Notebook: a minibinder against a lipocalin-like domain from Bacteroidota

The target is a lipocalin-like domain-containing protein from Bacteroidota. The binder covers one face of its strands. The middle of that face is largely greasy, with Ile59, Met74, Ala76, Leu77 and Val83 alongside Thr85. Around it lie polar and charged residues: Gln28, Arg30, Arg63, Lys82, Arg84, His87 and Lys108. All structures here are models, and every effect on binding was computed from interface scores, not measured in an experiment.

Target sequence: MKNALLLLLLFWAGLSWSQKMPEKVNDQKRYKSDSRMFYVWNQDKDAYDLRDTEFENSIIDIREIGSRSNGYIMIALTDDGKVRTYHGSIIQFNVDDEGNSTWVMRSKNARGKLVLEPKKKTLTYSYESNETRYVKIFIFNLAAEDEERDN

The starting design is a 92-residue minibinder of three helices. Helix 1 and helix 2 make nearly all the contacts. Binder residues Met6, Pro9, Met16, Leu36 and Tyr39 cover the greasy middle, while Asp37 meets the target's His87 and Lys108. This design is the first running best.

Starting design: SAEIDMKIPEKIGELMYYSEYFEDGELFSEFIDDALDFYEDNFDLDPEEKNKIFQKFIDTLEILMEEVEDYEEVFQVVKDLYDLFKELKALQ

Co-folded model of the target and the binder:
Amino acid sequence: MKNALLLLLLFWAGLSWSQKMPEKVNDQKRYKSDSRMFYVWNQDKDAYDLRDTEFENSIIDIREIGSRSNGYIMIALTDDGKVRTYHGSIIQFNVDDEGNSTWVMRSKNARGKLVLEPKKKTLTYSYESNETRYVKIFIFNLAAEDEERDN
Amino acid sequence: SAEIDMKIPEKIGELMYYSEYFEDGELFSEFIDDALDFYEDNFDLDPEEKNKIFQKFIDTLEILMEEVEDYEEVFQVVKDLYDLFKELKALQ
């Protein structure tokens, strides 16, 4: 505790211009969404069924720490007047040939995957419960004015 | 209300930006996980159960505020969360 603080102070000149963190300052991203589609797996059809389309605001925060394959993801949405969140630690990251980004997440009760498709302006969250193997998919349509950077 | 409830994850997202300012990183991560778990699974808890959970968060946020009291910007984010949970508790 005190020794860690003293070490920071010892690098005062080099640390003072941007010693918020030795890691990237700009690796926290918030996406905003004004509508989403909710799908659930249908075993009888061997396909996903669209269960709902909601015109509610959501936020998706991606905090990358040190690398794109480490950090946290938080998703917050409103469902029928109630706030619901999903979250997890980032354990993997990759980009495909089309420029789509995928983060694999680990949660206490689930594994998740978040896919950013910049050309479609969507973030897709796939949720699979560890216990019941229940699978949900949310496709978040990103708000145009809140999507400001090249991803 | 949903308005105050949505402010919690909004502010937690801001707090995640400052994760490395906290010496007790496990307590910091545990708070974030537990608070977000509450909103993931909390739909039918009665007010007494919610108030116990909110008080636990308030107590933890007091400790986190002490850890970052010298860092004004970080302290204010933690304080805002503290004030929000106190407000939610008062509304029960």
């Amino acid at each position: 505790m005190k020794n860690a603080l003293l070490l920071l102070l010892l690098f005062w000149a080099g640390l003072s211009w941007s010693q918020k963190m030795p890691e990237k300052v700009n690796d926290q991203k918030r996406y905003k969404s004004d509508s989403r589609m909710f799908y659930v797996w249908n075993q009888d059809k061997d396909a996903y069924d669209l269960r709902d389309t909601e015109f509610e605001n959501s936020i998706i925060d991606i905090r990358e720490i040190g690398s794109r394959s480490n950090g946290y993801i938080m998703i917050a949405l409103t469902d029928d007047g109630k706030v619901r969140t999903y979250h997890g630690s980032i354990i993997q990251f990759n980009v495909d040939d089309e420029g789509n980004s995928t983060w694999v997440m680990r949660s206490k009760n689930a594994r998740g995957k978040l896919v950013l498709e910049p050309k479609k302006k969507t973030l897709t969250y796939s949720y699979e419960s560890n216990e019941t193997r229940y699978v949900k998919i949310f496709i978040f349509n990103l708000a145009a004015e809140d999507e400001e950077r090249d991803n | 209300s949903a308005e105050i409830d949505m402010k919690i994850p909004e502010k937690i997202g801001e707090l995640m930006y400052y994760s490395e300012y906290f010496e007790d990183g496990e307590l910091f991560s545990e708070f974030i996980d537990d608070a977000l778990d509450f909103y993931e699974d909390n739909f039918d808890l009665d007010p007494e159960e919610k108030n116990k959970i909110f008080q636990k968060f308030i107590d933890t946020l007091e400790i986190l505020m002490e850890e970052v009291e010298d860092y004004e910007e970080v302290f204010q984010v933690v304080k805002d969360l503290y004030d929000l949970f106190k407000e939610l508790k008062a509304l029960q």

Trial 1. The design carries two substitutions, Met16→Trp in helix 1 and Tyr39→Asp in helix 2, and its predicted binding to the target falls far below the running best, which stays in place. Met16 lay against the target's Met74, and its backbone hydrogen-bonded to Arg63. Trp16 spreads over Asp61, Tyr72, Ile73 and Met74 but loses that hydrogen bond. Tyr39 rested on Val83 and Thr85, which Asp39 only grazes. A small, charged side chain probably suits this greasy spot poorly, though the pair leaves each share unknown.

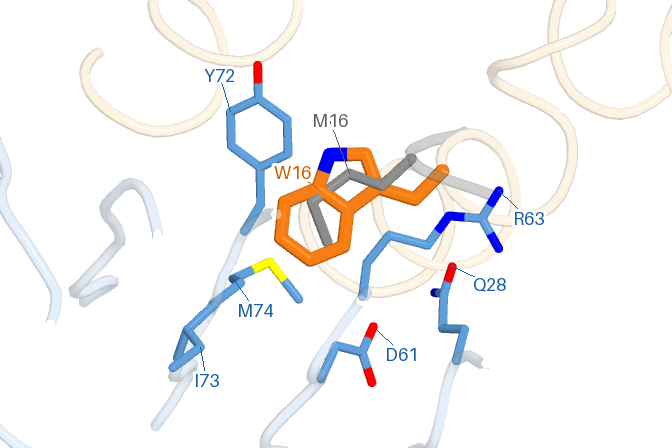
Close-up of Met16→Trp, with the old side chain gray, the new one orange and the target's residues, including Asp61, Arg63, Tyr72 and Met74, blue. The close-ups each come from a single predicted structure, whose polar contacts are dashed; the text counts only contacts that most of the models share.

Trial 2. With Ala2→Arg and Asp37→Ala in place, in helices 1 and 2, the target is predicted to be engaged worse than by the running best, which is kept. Asp37 made a hydrogen bond to the target's His87 and a salt bridge with Lys108; Ala37 merely brushes His87. Residue 2 has only slight contact before and after. Losing a negative charge beside Lys108 may well cost binding, but the arginine at position 2 came along and cannot be excluded.

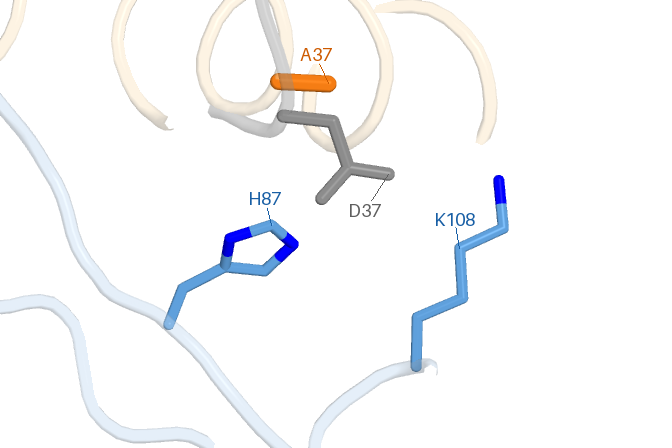
Close-up of Asp37→Ala near the target's His87 and Lys108.

Trial 3. Applied to the running best, Tyr17→Glu in helix 1 together with Phe43→Ala in the loop after helix 2 is predicted to be about binding-neutral, and the pair is not carried forward. Tyr17 lay against the target's Val25 and Gln28, and its side chain hydrogen-bonded to the backbone of Val25. Glu17 keeps only the backbone hydrogen bond to Arg63. Phe43 covered Lys82 and Arg84, whereas Ala43 has no lasting contact. The lost contacts do not explain the even result; perhaps these two aromatic rings add little at the edge of the site.

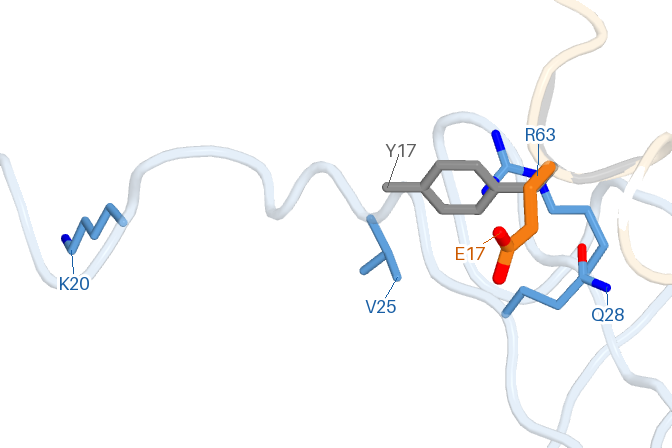
Close-up of Tyr17→Glu near the target's Val25, Gln28 and Arg63.

Trial 4. Relative to the running best, Glu40→Gln in helix 2 seems to leave predicted complex formation roughly unaffected, and the running best stays. The backbone of Glu40 hydrogen-bonds to the target's Arg84. Gln40 keeps that bond, adds one to Thr85 and rests against Thr85, while Phe43 loses its contact with Arg84. The two side chains are nearly the same size, so the swap probably disturbs little even though a charge disappears.

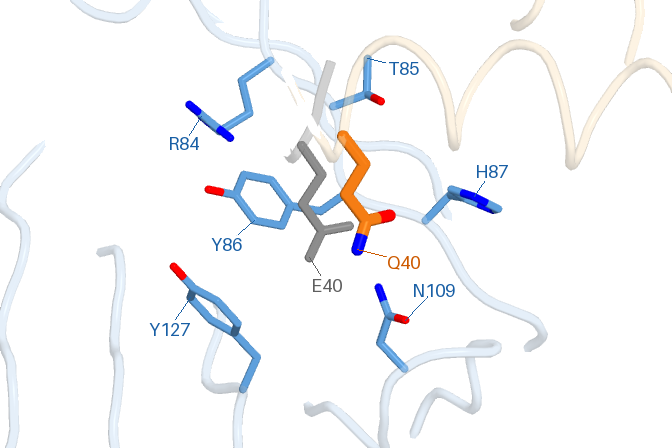
Close-up of Glu40→Gln near the target's Arg84, Thr85 and His87.

Trial 5. The variant with Glu14→Leu in helix 1 and Asp37→Arg in helix 2 has predicted binding far weaker than that of the running best, which is retained. Glu14 only skimmed the target's Arg30, and Leu14 has no steady contact. Asp37 loses its hydrogen bond to His87 and its salt bridge with Lys108, and Arg37 just grazes that lysine. The whole binder also shifts on the target. Two positive charges facing each other would be expected to repel, but Leu14 may contribute as well.

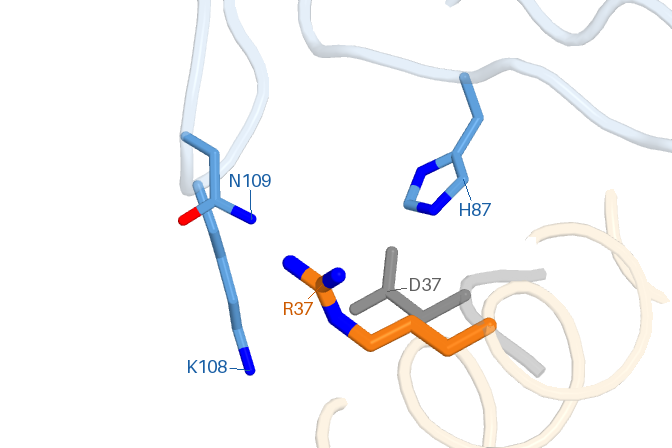
Close-up of Asp37→Arg near the target's His87, Lys108 and Asn109.

Trial 6. With Glu20→Asp in place, in the loop after helix 1, the target is predicted to be engaged better than by the running best, and this design replaces it. Glu20 had only a passing contact with the target's Pro22. Asp20 hydrogen-bonds to Asn26 and forms a salt bridge with Arg63. The shorter side chain may simply fit this spot better.

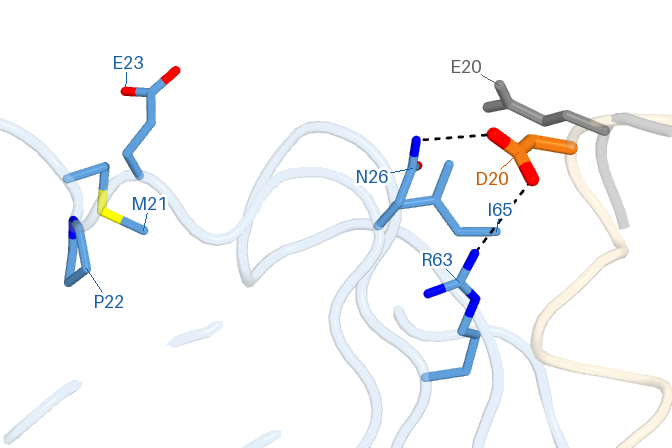
Close-up of Glu20→Asp near the target's Pro22, Asn26 and Arg63.

Trial 7. Applied to the new running best, Pro9→Leu in helix 1 with Phe43→Lys in the loop after helix 2 is predicted to disfavor binding strongly, and neither is carried forward. Pro9 touched the target's Met74, Ala76 and Thr85; Leu9 trades Met74 for Val83. Phe43 lay over Lys82, Val83 and Arg84, and Lys43 holds on to nothing. Nearby, Tyr17 loses its backbone hydrogen bonds to Gln28 and Arg63. Lys43 brings a positive charge towards Lys82 and Arg84, a likely handicap, while the bulk of Leu9 may also matter.

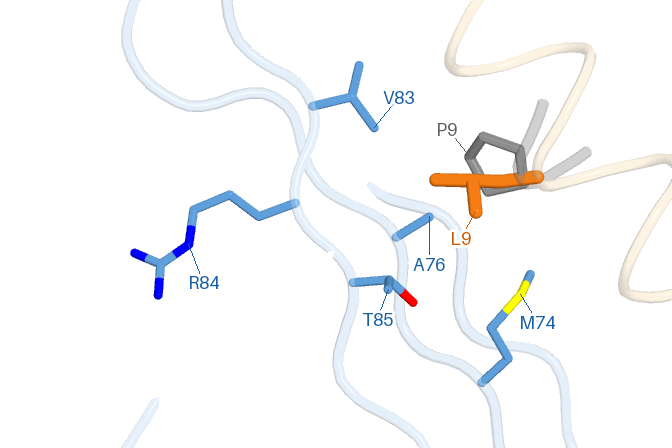
Close-up of Pro9→Leu near the target's Met74, Ala76, Val83 and Thr85.

Trial 8. Relative to the running best, Lys52→Glu in helix 3 seems to leave predicted complex formation much as it was, and the running best stands. Neither side chain has a steady contact with the target. Even a full reversal of charge probably matters little this far from the interface.

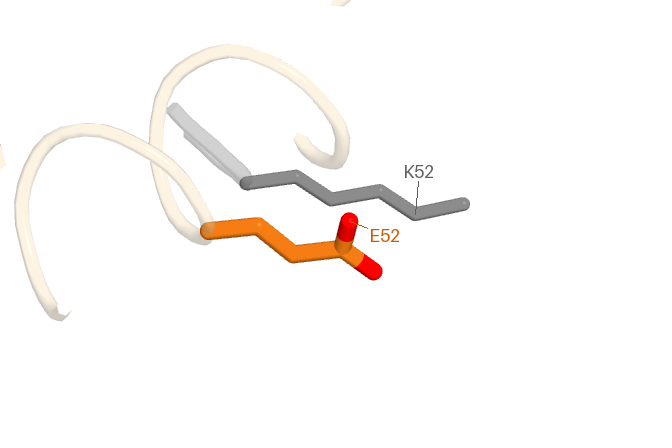
Close-up of Lys52→Glu, with no target residue close enough to be drawn.

Trial 9. The Glu67→Gln variant, also changed in helix 3, is predicted to bind the target less well than the running best, which remains. Residue 67 touches nothing on the target in either form. The salt bridge between the binder's Asp20 and the target's Arg63 disappears in the model, but the contacts offer no clear route from position 67 to that loss.

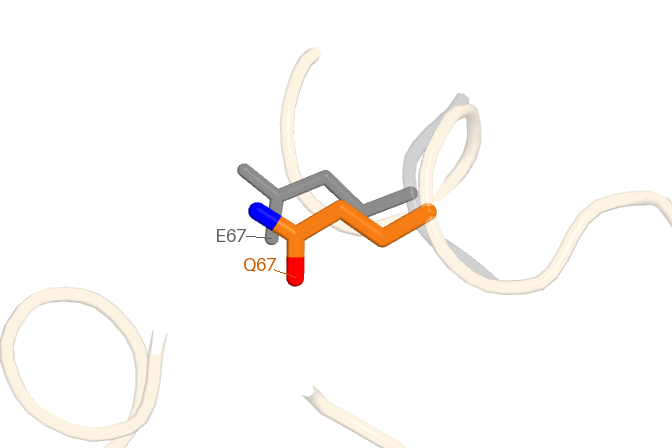
Close-up of Glu67→Gln, with the old binder laid onto the new pose and no target residue close enough to be drawn.

Trial 10. With Met6→Asn in helix 1 and Leu36→Tyr in helix 2, the target is predicted to be engaged far worse than by the running best, so both are dropped. Met6 covered the target's Ala76, Leu77 and Val83. Leu36 lay against Met74, Thr85 and His87, with a backbone hydrogen bond to Thr85. The model of the variant is too uncertain for its contacts to be read. Polar Asn6 is probably a poor match for a greasy patch, but the two changes cannot be separated.

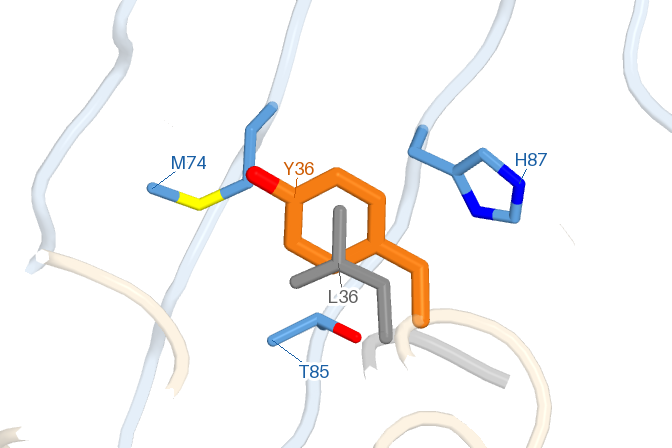
Close-up of Leu36→Tyr near the target's Met74, Thr85 and His87.

Trial 11. Applied to the running best, Ala2→Arg in helix 1 plus Glu40→Asp in helix 2 is predicted to disfavor binding by a wide margin, and the running best is unchanged. Arg2 loses the slight contact Ala2 had with the target's Gly81 and Val83. Glu40 skirted Arg84, Thr85, Tyr86, His87 and Tyr127, and the shorter Asp40 reaches only the first two. That lost reach may hurt, but Arg2 shares the blame in some unknown proportion.

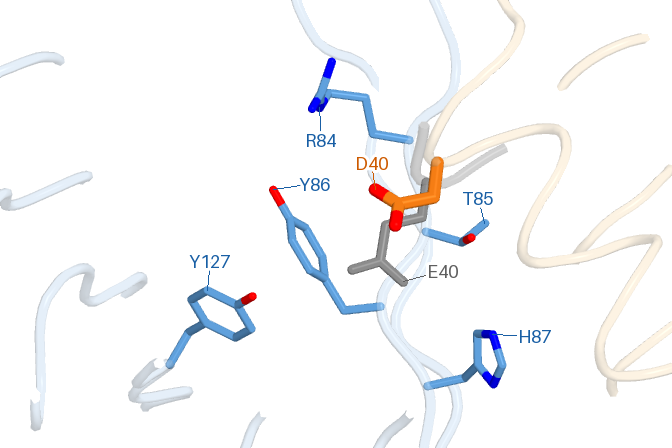
Close-up of Glu40→Asp near the target's Arg84, Thr85, His87 and Tyr127.

Trial 12. Relative to the running best, Gly13→Glu in helix 1 seems to disfavor predicted complex formation severely, and it is not kept. Gly13 has no side chain, and its backbone hydrogen-bonds to the target's Gln28. With Glu13 the prediction settles on no reliable arrangement. There is probably too little room here for a long side chain.

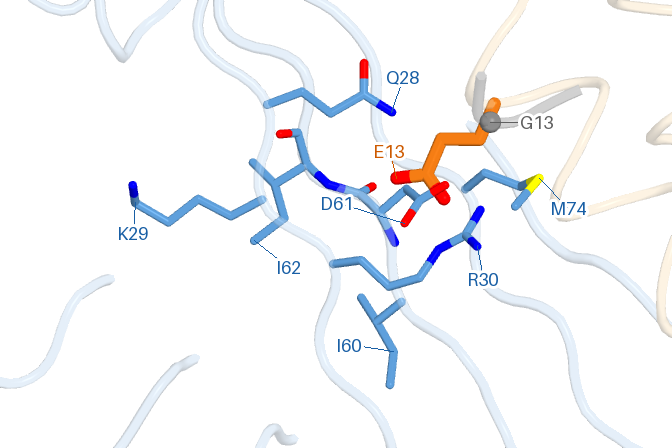
Close-up of Gly13→Glu, laid onto the earlier design's pose, near the target's Gln28, Arg30 and Asp61.

Trial 13. The Asp20→Asn variant, changed in the loop after helix 1, has predicted binding that roughly parallels the running best, which is kept. Asp20 had its hydrogen bond to the target's Asn26 and its salt bridge with Arg63; Asn20 only skims Arg63. Since the two side chains are alike in size, short length may count for more here than charge.

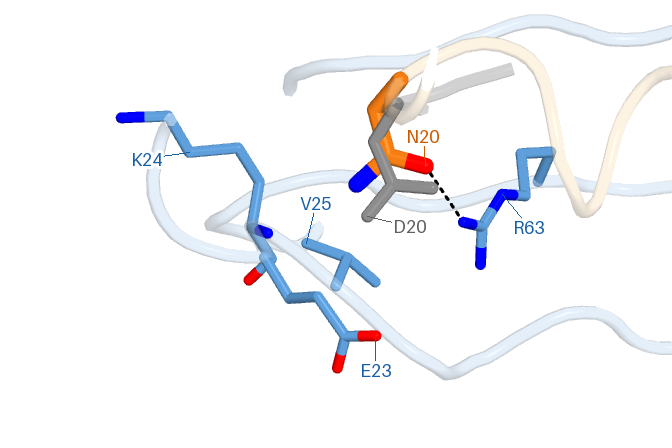
Close-up of Asp20→Asn, with the old binder laid onto the new pose, near the target's Val25 and Arg63.

Trial 14. With Pro9→Ala in helix 1 and Asp24→Asn in the loop before helix 2, the target is predicted to be engaged better than by the running best, and this design takes over. Pro9 rested on the target's Met74, Ala76 and Thr85. Ala9 makes only light contact with Arg30, Ile59, Met74 and Ala76, while neighboring Glu10 now lies against Arg30. Residue 24 has no steady contact in either form. A smaller side chain at position 9 may let the helix sit more comfortably, though the part played by Asn24 is untested.

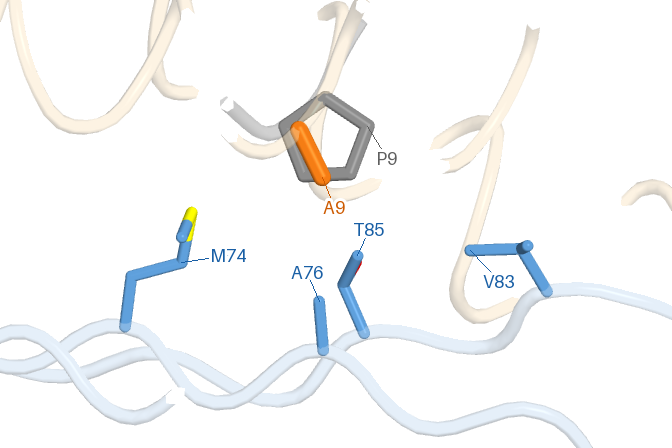
Close-up of Pro9→Ala near the target's Met74, Ala76, Val83 and Thr85.

Trial 15. Applied to this running best, Tyr39→Phe and Glu40→Gln, neighbors in helix 2, are together predicted to disfavor binding strongly, and the running best holds. Phe39 still rests on the target's Thr85, and Gln40 gains contacts with Thr85 and Tyr86, so the local contacts do not explain the drop. Because Glu40→Gln alone was about neutral in the starting design, the missing hydroxyl of Tyr39 is a reasonable suspect, but not a proven one.

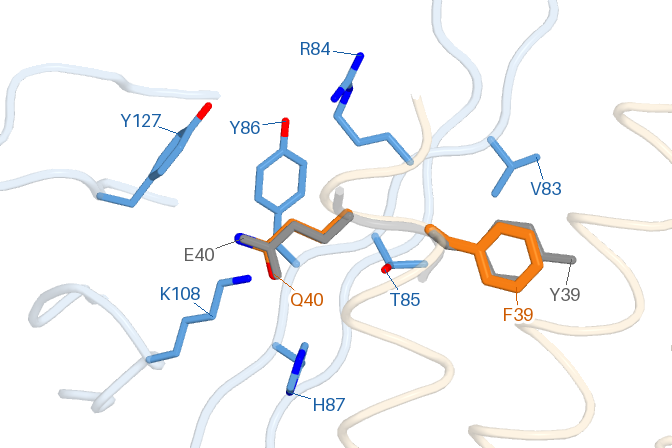
Close-up of Tyr39→Phe and Glu40→Gln near the target's Val83, Arg84, Thr85 and Tyr86.

Trial 16. Relative to the running best, Glu14→Asp in helix 1 seems to leave predicted complex formation about the same, and it is not carried forward. Glu14 brushed the target's Gln28, Arg30 and Asp61. Asp14 forms a salt bridge with Arg30, as does nearby Glu10. Both versions offer Arg30 a negative charge, which may be why little changes.

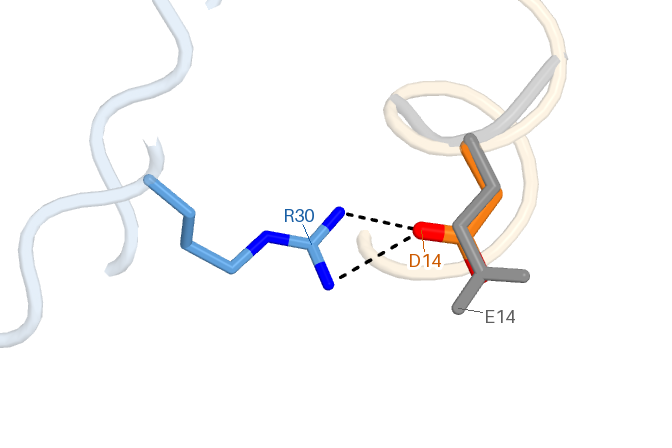
Close-up of Glu14→Asp near the target's Arg30.

The overall best design is the one from trial 14, predicted to bind better than the starting design. It differs by Pro9→Ala, Glu20→Asp and Asp24→Asn.

Best design: SAEIDMKIAEKIGELMYYSDYFENGELFSEFIDDALDFYEDNFDLDPEEKNKIFQKFIDTLEILMEEVEDYEEVFQVVKDLYDLFKELKALQ

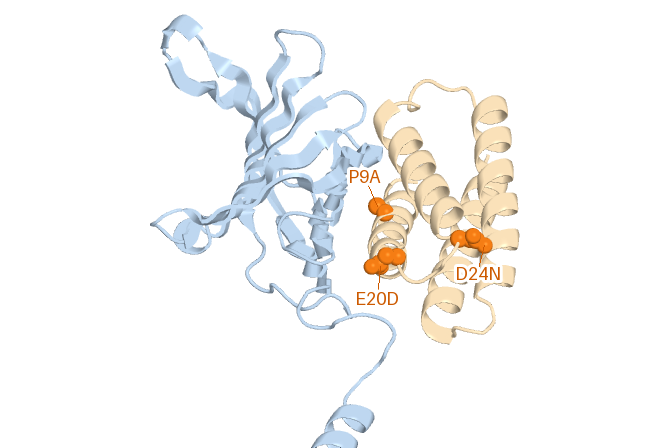
The whole final complex, with the target pale blue, the binder pale orange and the side chains that differ from the start shown as orange spheres.

What this target wants, as far as the predictions go, is a greasy center with matched charges around it. Binder positions 6, 16, 36 and 39 carry the center. The models favor Met6, Met16 and Leu36 against Met74, Ala76, Leu77, Val83 and Thr85, though each was changed only alongside another residue. Tyrosine looks best at position 39, since designs with Asp or Phe there fell far behind, again in pairs. At position 37, an acid suits His87 and Lys108; both designs without it were predicted to be weaker.

Size matters at the close-fitting positions. Position 13 favors glycine, position 20 a short Asp or Asn over Glu, and position 9 probably alanine over proline or leucine. Position 40 accepts Glu or Gln, while the shorter Asp is doubtful. Position 14 accepts either acid near Arg30. Tyr17 and Phe43 appear replaceable by Glu and Ala together, but Lys43 is a risk beside Lys82 and Arg84. The predictions advise against polar or charged residues in the greasy center, added positive charge near the target's lysines and arginines, and Arg2, which appears only in weakened pairs. Distance from the interface is no guarantee of safety: Lys52→Glu was neutral, but Glu67→Gln was not.